# Fitting a nanobody to a Pseudomonas cytoplasmic protein

How do you bind a surface that is oily and charged at once? The site on this Pseudomonas cytoplasmic protein mixes leucines and tyrosines with arginines and acidic residues. A binder has to cover the nonpolar patches without cutting those charges off from water or a partner.

Our binder is a nanobody, and each round tests one mutation on the running best. The structures and binding effects are believable, but all are computed and none is measured.

Target sequence: MSELKIFKWEENKRKQLRYIKPGDIFCFDLGQIGYGLGRVMTRNSLGHVVEIFKEVLDKPQITCSNFSRVGDPVILDSYSLFDRKTEGDWRIIAHDPNYTAPLEEPVRFIYGVANNRTEVDIFDNEYPSKSSPEELPRYSPKGDMQIKEIFIPMLAKCSE

Starting nanobody: QVQLVESGGGLVQAGGSLRLSCAASGRIPRLHSMGWFRQAPGKEREFVAVVHRAIDYTDYAHSVKGRFTISRDNAKNTVYLQMNSLKPEDTAVYYCAVGKYLYIPDPYTYWGQGTQVTVSS

Computed backbone of the complex, before any changes:
Amino acid sequence: MSELKIFKWEENKRKQLRYIKPGDIFCFDLGQIGYGLGRVMTRNSLGHVVEIFKEVLDKPQITCSNFSRVGDPVILDSYSLFDRKTEGDWRIIAHDPNYTAPLEEPVRFIYGVANNRTEVDIFDNEYPSKSSPEELPRYSPKGDMQIKEIFIPMLAKCSE
Amino acid sequence: QVQLVESGGGLVQAGGSLRLSCAASGRIPRLHSMGWFRQAPGKEREFVAVVHRAIDYTDYAHSVKGRFTISRDNAKNTVYLQMNSLKPEDTAVYYCAVGKYLYIPDPYTYWGQGTQVTVSS
């Protein structure tokens, strides 16, 4: 039984966009706070949809037995973060070969303006907008600063 | 499959302008990018410009930025390349491309047959 394939932090300094796949687990550098943790759910037209976990790690290594998602899935600018390395320090540290993204993931992203809006699920399926102009996240890739602004307030050290 | 029909190429004097068009048809992903690449004789195909269907994203090769403008008509699944201030170095076969992802070419990319642009000095 080898549920996760583990990589050293220094082993995957760069990951070309085409090699990032569902089930990849990554860390991202939070400076003095530690390392954030997440998982690639699927690739979409803009980048990769990921879930961010609540747990902050002292070292960029899997040290918790369980991981809890915090917030909603987001679209990463995975080209800038993993491939070109132009922002922050994001690296793949593990892979779960048995992972598949949930077909019924409820998050919807939205694009368009005013009376011509389209909802998009994590698999790039489009739906006519049924939401009032309320709080659906934009169908847009997010960079290092945007992710940190959203998630750092929600993070906690993992229990020992 | 996907078919791409380019038009608008031709011969033009340096400093002139051309407008390329590419209409896509067939089984195109609803969320996709379209773009232009070019290949001069004896050189590798190089990126020129790309636009995404859903978001306000465009990108250009450094050599054409400020001179070329990519745009699209989503209703017609058509992409355009307005080429201004043309130089002899812009002489190439220009290929339209459509791909699934923001950054093309990708494994799902389809290519047009190409249209010749020749810029005389």

Numbering runs sequentially along each chain, with no antibody scheme. In the starting model, all three of the nanobody's binding loops, CDR1 to CDR3, touch the target.

## Round 1: L31F

Carrying L31F, the binder is predicted to bind worse than the running best. Leu31, in CDR1, nestles against the target's Tyr111, Val120, Asp124, Glu126 and Tyr139. Phenylalanine holds none of these steadily, and the binder's Lys100 and Tyr101 lose contact with target Ser45. The rigid ring is probably too big for the space.

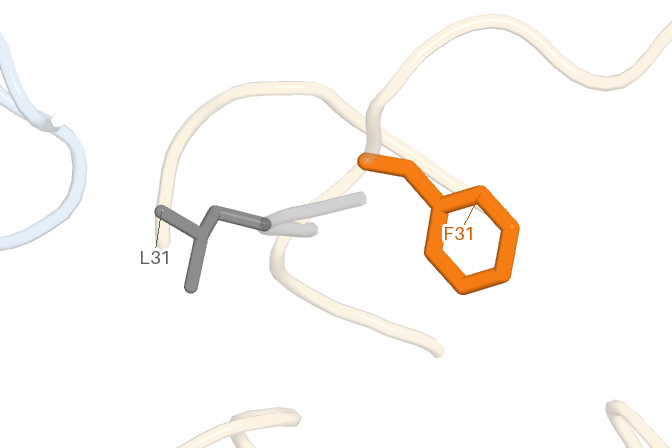
L31F, with the old binder laid onto the new pose: old side chain gray, new one orange, and no target residues (blue in other close-ups) near enough to draw. Here and below, any dashes link polar atoms that lie close in one sampled model; some don't hold up in repeat predictions, and the text doesn't count them.

## Round 2: Y101F

The Y101F form is predicted to grip the target about as tightly. In CDR3, either ring rests on the target's Arg43, Asn44 and Ser45, so the hydroxyl seems dispensable. With no gain, Tyr101 stays.

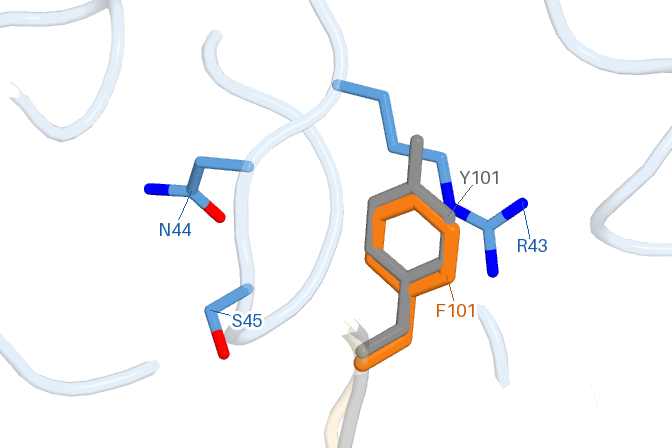
Y101F beside target Arg43, Asn44 and Ser45.

## Round 3: L31P

Bottom line on L31P: predicted binding essentially unaffected. Proline keeps the target's Asp124, Glu126 and Tyr139 but no longer reaches Tyr111 or Val120. A compact residue appears tolerable here, perhaps because stiffening the loop offsets the lost packing. Leu31 remains.

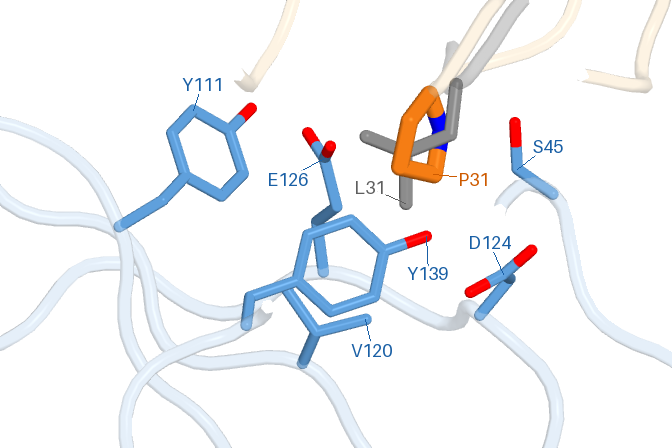
L31P among target residues including Tyr111, Val120, Asp124, Glu126 and Tyr139.

## Round 4: Y57F

Carrying Y57F, the binder is expected to bind better than the running best. This CDR2 position has no stable contact with the target before or after losing its hydroxyl, so the contacts do not explain the gain. Phe57 joins the running best.

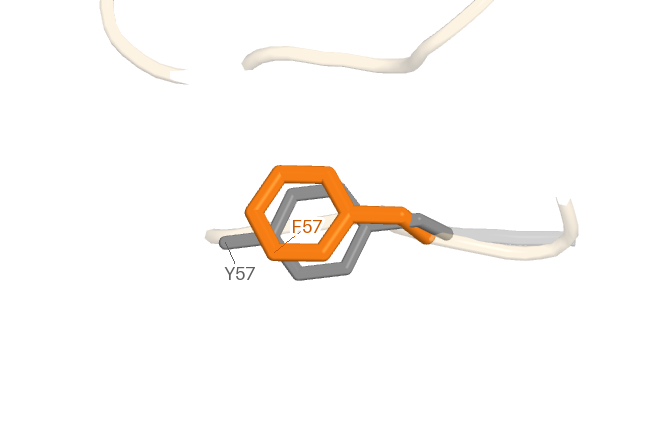
Y57F, with no target residue close enough to draw.

## Round 5: L31F

The L31F form, now built with Phe57, is predicted to grip the target far less tightly. The ring again loses all of leucine's packing, and the binder shifts position. Its Arg30 gives up a salt bridge to target Glu126, and its Arg53 a hydrogen bond to target Tyr111. New contacts elsewhere do not appear to compensate.

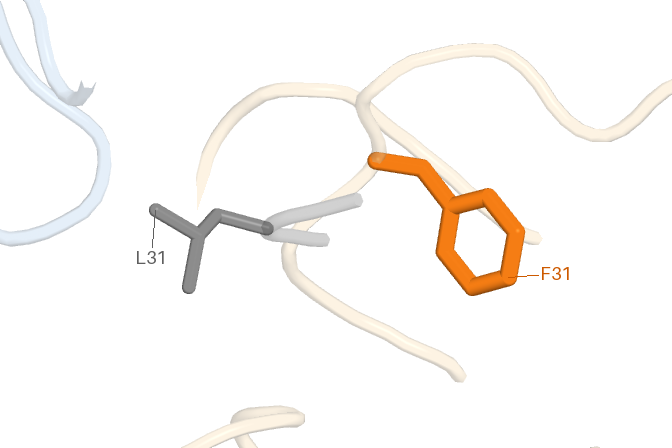
L31F, with the old binder laid onto the new pose and no target residue within drawing range.

## Round 6: H52F

Bottom line on H52F: much poorer predicted binding. His52, in CDR2, hydrogen-bonds to the target's Ser45 and leans on Leu46. Phenylalanine is larger and lacks the ring nitrogens for that bond, either of which could matter. The variant has no reliable modelled placement, so its contacts are unknown.

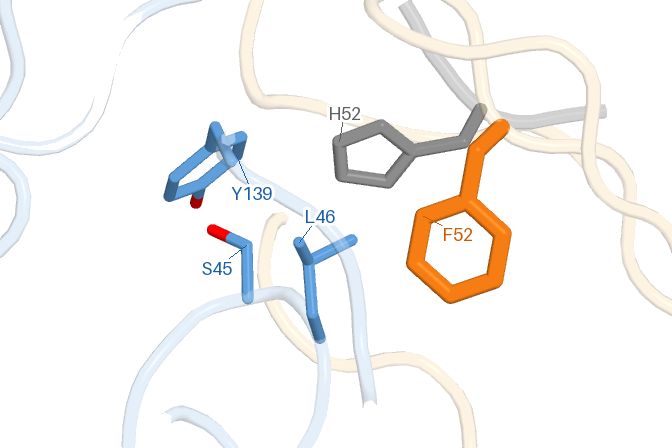
H52F with target Ser45, Leu46 and Tyr139.

## Round 7: L31Y

Carrying L31Y, the binder is predicted to bind worse than the running best. Where leucine sat snugly, tyrosine only grazes the target's Ser45 and Glu126, and binder Arg53 loses its links to target Tyr111 and Glu126. Binder Asp59 gains a salt bridge to target Arg84, apparently too little to offset another bulky ring at 31.

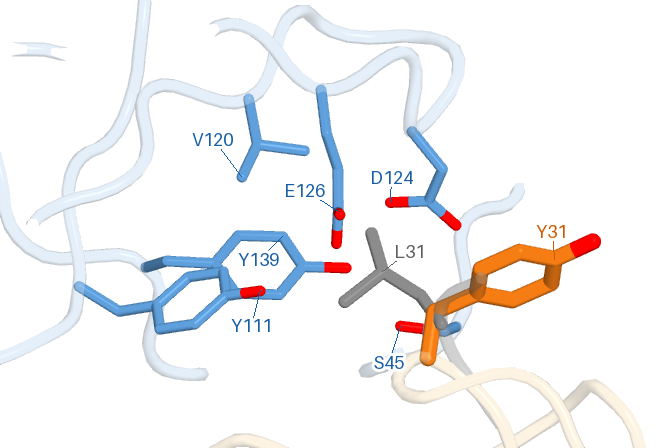
L31Y near target Ser45, Tyr111, Val120, Asp124, Glu126 and Tyr139.

## Round 8: Y101W

The Y101W form is expected to grip the target less tightly. Tryptophan keeps the target's Arg43 but lets go of Asn44 and Ser45, and the salt bridge from binder Arg30 to target Glu126 disappears. Since phenylalanine is tolerated, this spot seems sized for a single ring.

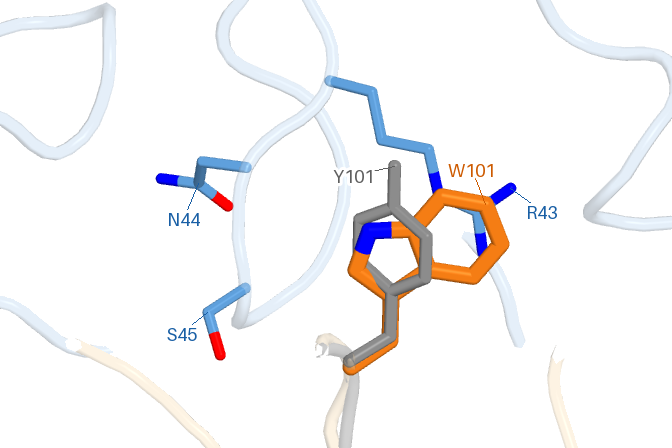
Y101W beside target Arg43, Asn44 and Ser45.

## Round 9: I55E

Bottom line on I55E: poorer predicted binding. Ile55, in CDR2, lies against the target's Leu46 and Tyr139, whereas glutamate finds no lasting contact. A carboxylate is costly to pull from water, and these largely nonpolar neighbours probably offer little in return.

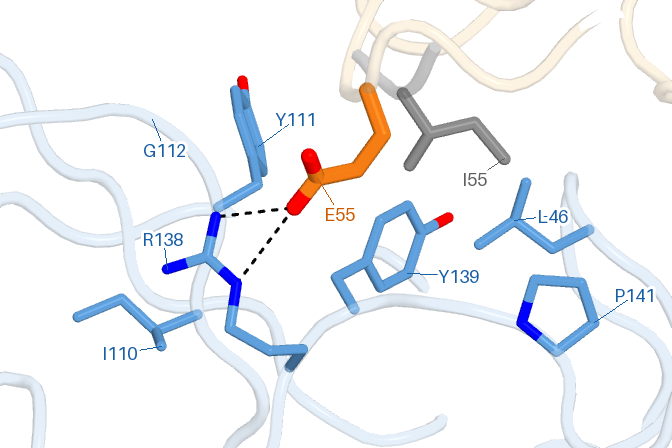
I55E with nearby target residues, including Leu46, Tyr111, Tyr139 and Pro141.

## Round 10: I55H

Carrying I55H, the binder is modelled as binding worse than the running best. Histidine hydrogen-bonds to the backbone of target Tyr139 and touches Ser140, but abandons Leu46. The binder's Arg30 and Arg53 also lose their salt bridges to target Glu126. A new hydrogen bond, it seems, need not repay what it displaces.

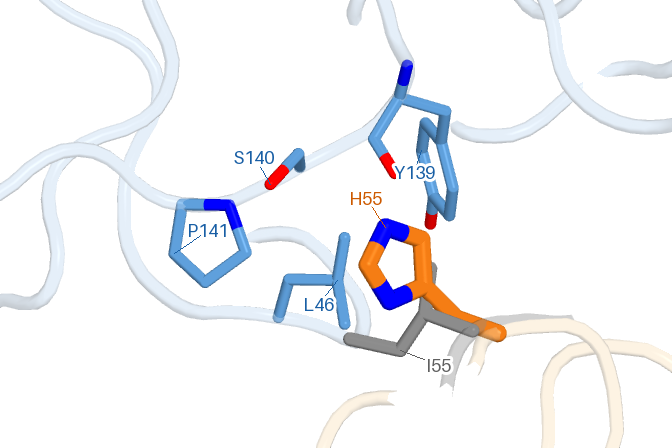
I55H with target Leu46, Tyr139, Ser140 and Pro141.

## Round 11: Y103W

The Y103W form is predicted to grip the target less tightly. Tyr103, in CDR3, rests against Tyr79 in a target helix, and so does tryptophan. The larger ring finds no extra partner, but the contacts leave the loss unexplained.

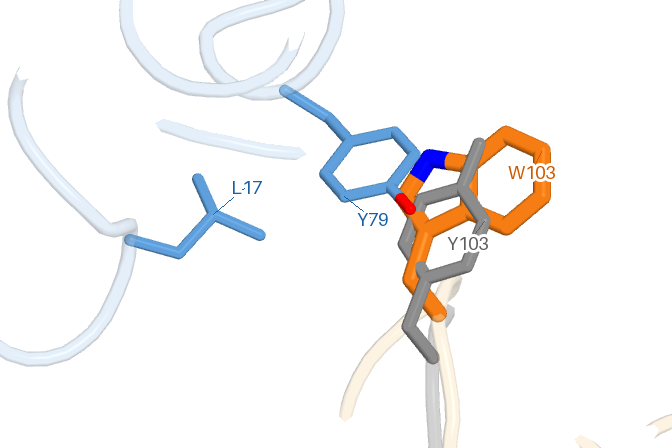
Y103W beside target Leu17 and Tyr79.

## Round 12: L102I

Bottom line on L102I: poorer predicted binding. Both versions of this CDR3 residue touch the target's Leu46 and make a backbone-to-backbone hydrogen bond with its Ser45. Isoleucine branches closer to the main chain and might fit less comfortably, though the contacts show no difference.

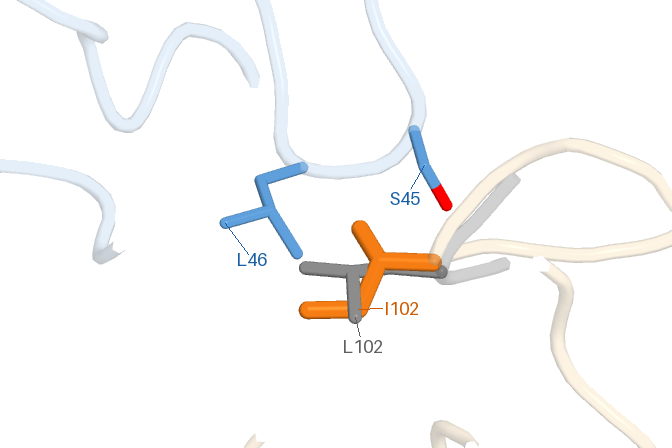
L102I beside target Ser45 and Leu46.

## Round 13: I55W

Carrying I55W, the binder is predicted to bind far worse than the running best. Isoleucine's fit against the target's Leu46 and Tyr139 gives way to a complex that cannot be modelled with confidence. Taken with glutamate and histidine, this suggests the position needs modest size as well as nonpolar character.

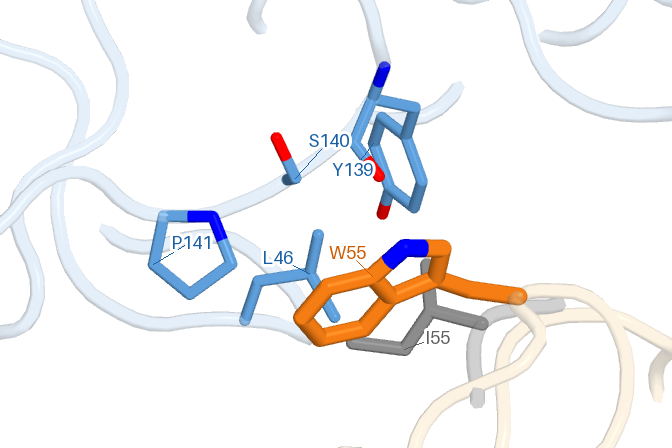
I55W with target Leu46, Tyr139, Ser140 and Pro141.

## Round 14: A54F

The A54F form is expected to grip the target far less tightly. Ala54, in CDR2, tucks its methyl group against the target's Tyr111 and Tyr139. Phenylalanine yields no trustworthy binding arrangement, plausibly because there is no room for a ring.

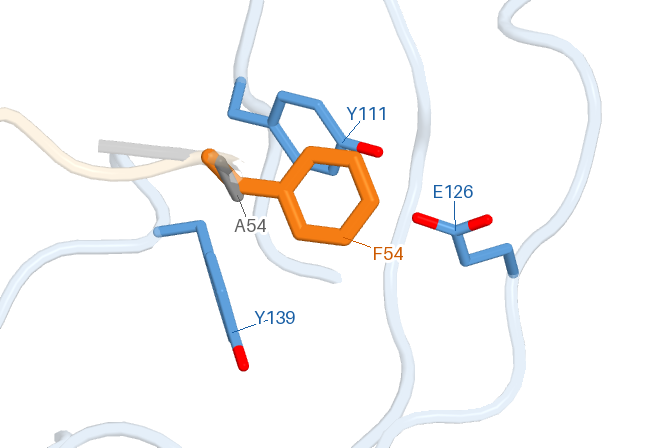
A54F laid onto the earlier design's pose, with target Tyr111, Glu126 and Tyr139.

## Round 15: Y103F

Bottom line on Y103F: much poorer predicted binding. The ring still meets target Tyr79, while binder Leu31 slips off target Val120. Only a hydroxyl has been removed, and it has no evident hydrogen bond to the target, so the contacts do not account for so large a drop.

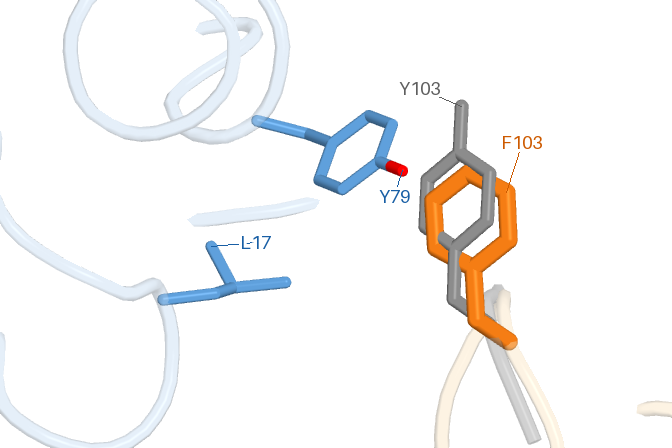
Y103F beside target Leu17 and Tyr79.

## Round 16: I104E

Carrying I104E, the binder is predicted to bind far better than the running best. Ile104, in CDR3, has no steady partner. Glutamate reaches a target helix, packing against Leu17 and Arg18, forming a salt bridge with Arg18 and hydrogen-bonding to its backbone. This pairing seems to outweigh any repulsion from the target's nearby Asp83.

CDR2 resettles too. Binder Phe57 meets target Pro141 and binder Asp59 pairs with target Arg84, while binder Arg53 releases target Tyr111 and Glu126. Those shifts also occur with L31Y, so the Arg18 contacts are the likelier source of the gain. Glu104 joins Phe57 in the running best.

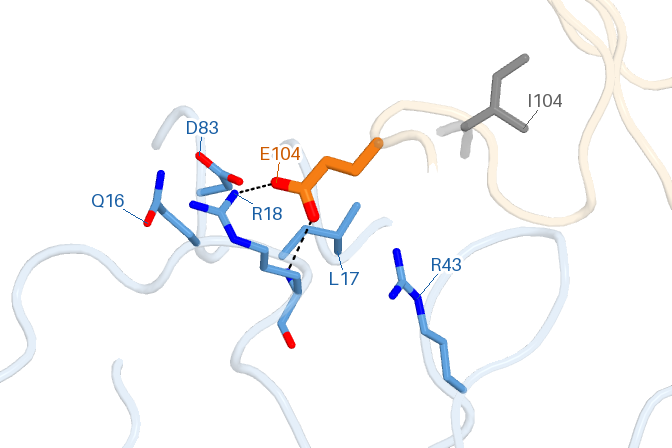
I104E, with the old binder laid onto the new pose, near target Gln16, Leu17, Arg18, Arg43 and Asp83.

## Round 17: Y103I

The Y103I form is predicted to grip the target less tightly. Tyr103 now touches the target's Leu17 as well as Tyr79, and isoleucine keeps both. Binder Asp59 moves near target Asp77, a like-charge encounter that may hurt here. Why every replacement for this tyrosine falls short remains unclear.

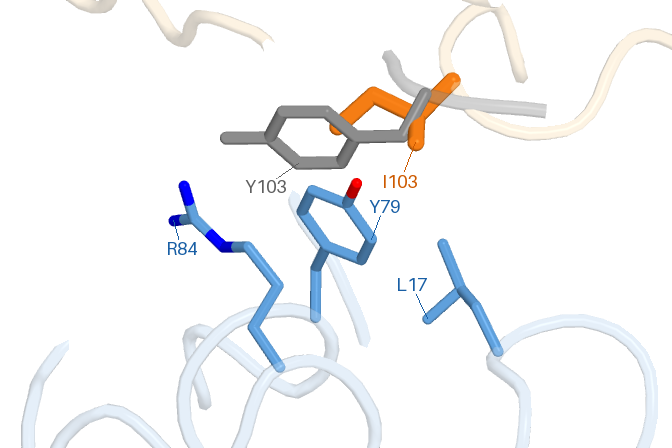
Y103I with target Leu17, Tyr79 and Arg84.

## Round 18: E104L

Bottom line on E104L: poorer predicted binding. Leucine loses glutamate's hold on the target's Leu17 and Arg18, and the salt bridge from binder Asp59 to target Arg84 goes too. Neither leucine nor isoleucine engages the target from here, which suggests that the carboxylate is what counts. Glu104 stays.

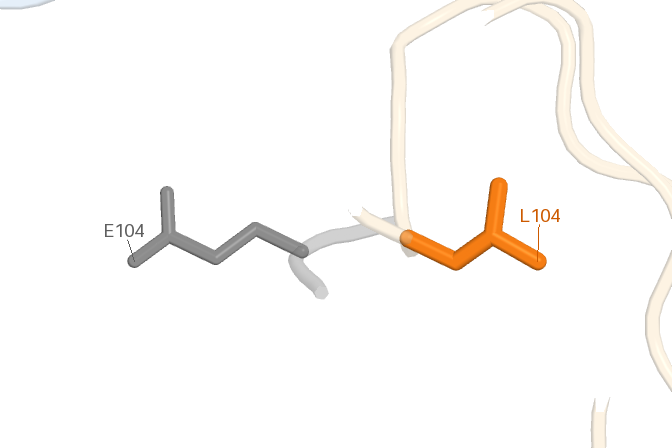
E104L, with the old binder laid onto the new pose and no target residue near enough to show.

## The resulting nanobody

The best design overall carries Y57F and I104E. It is predicted to bind far better than the starting nanobody, with a confidently modelled interface.

Final sequence: QVQLVESGGGLVQAGGSLRLSCAASGRIPRLHSMGWFRQAPGKEREFVAVVHRAIDFTDYAHSVKGRFTISRDNAKNTVYLQMNSLKPEDTAVYYCAVGKYLYEPDPYTYWGQGTQVTVSS

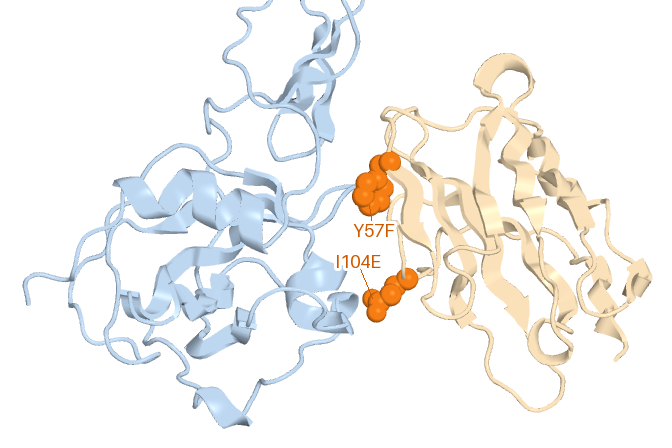
The final complex, with the target pale blue, the binder pale orange and the side chains changed from the start as orange spheres.

## What this target wants

The predictions favor compact side chains against the target's Tyr111, Tyr139 and Leu46. On the binder, that means leucine (or proline) at 31, alanine at 54, isoleucine at 55 and leucine at 102. They also favor His52, which hydrogen-bonds to target Ser45, and a single aromatic ring at 101 against target Arg43 and Asn44. Tyr103, facing target Leu17 and Tyr79, and Phe57, beside target Pro141, are preferred for less obvious reasons.

Charge is favored where it has a partner, above all binder Glu104 with target Arg18. The final model also pairs binder Asp59 with target Arg84 and binder Lys100 with target Asp124, though neither binder position was mutated.

The predictions argue against bulky rings at 31, 54 and 55, polar residues at 55, phenylalanine at 52, tryptophan at 101 and aliphatic residues at 104. Even conservative swaps at 102 and 103 are expected to weaken binding.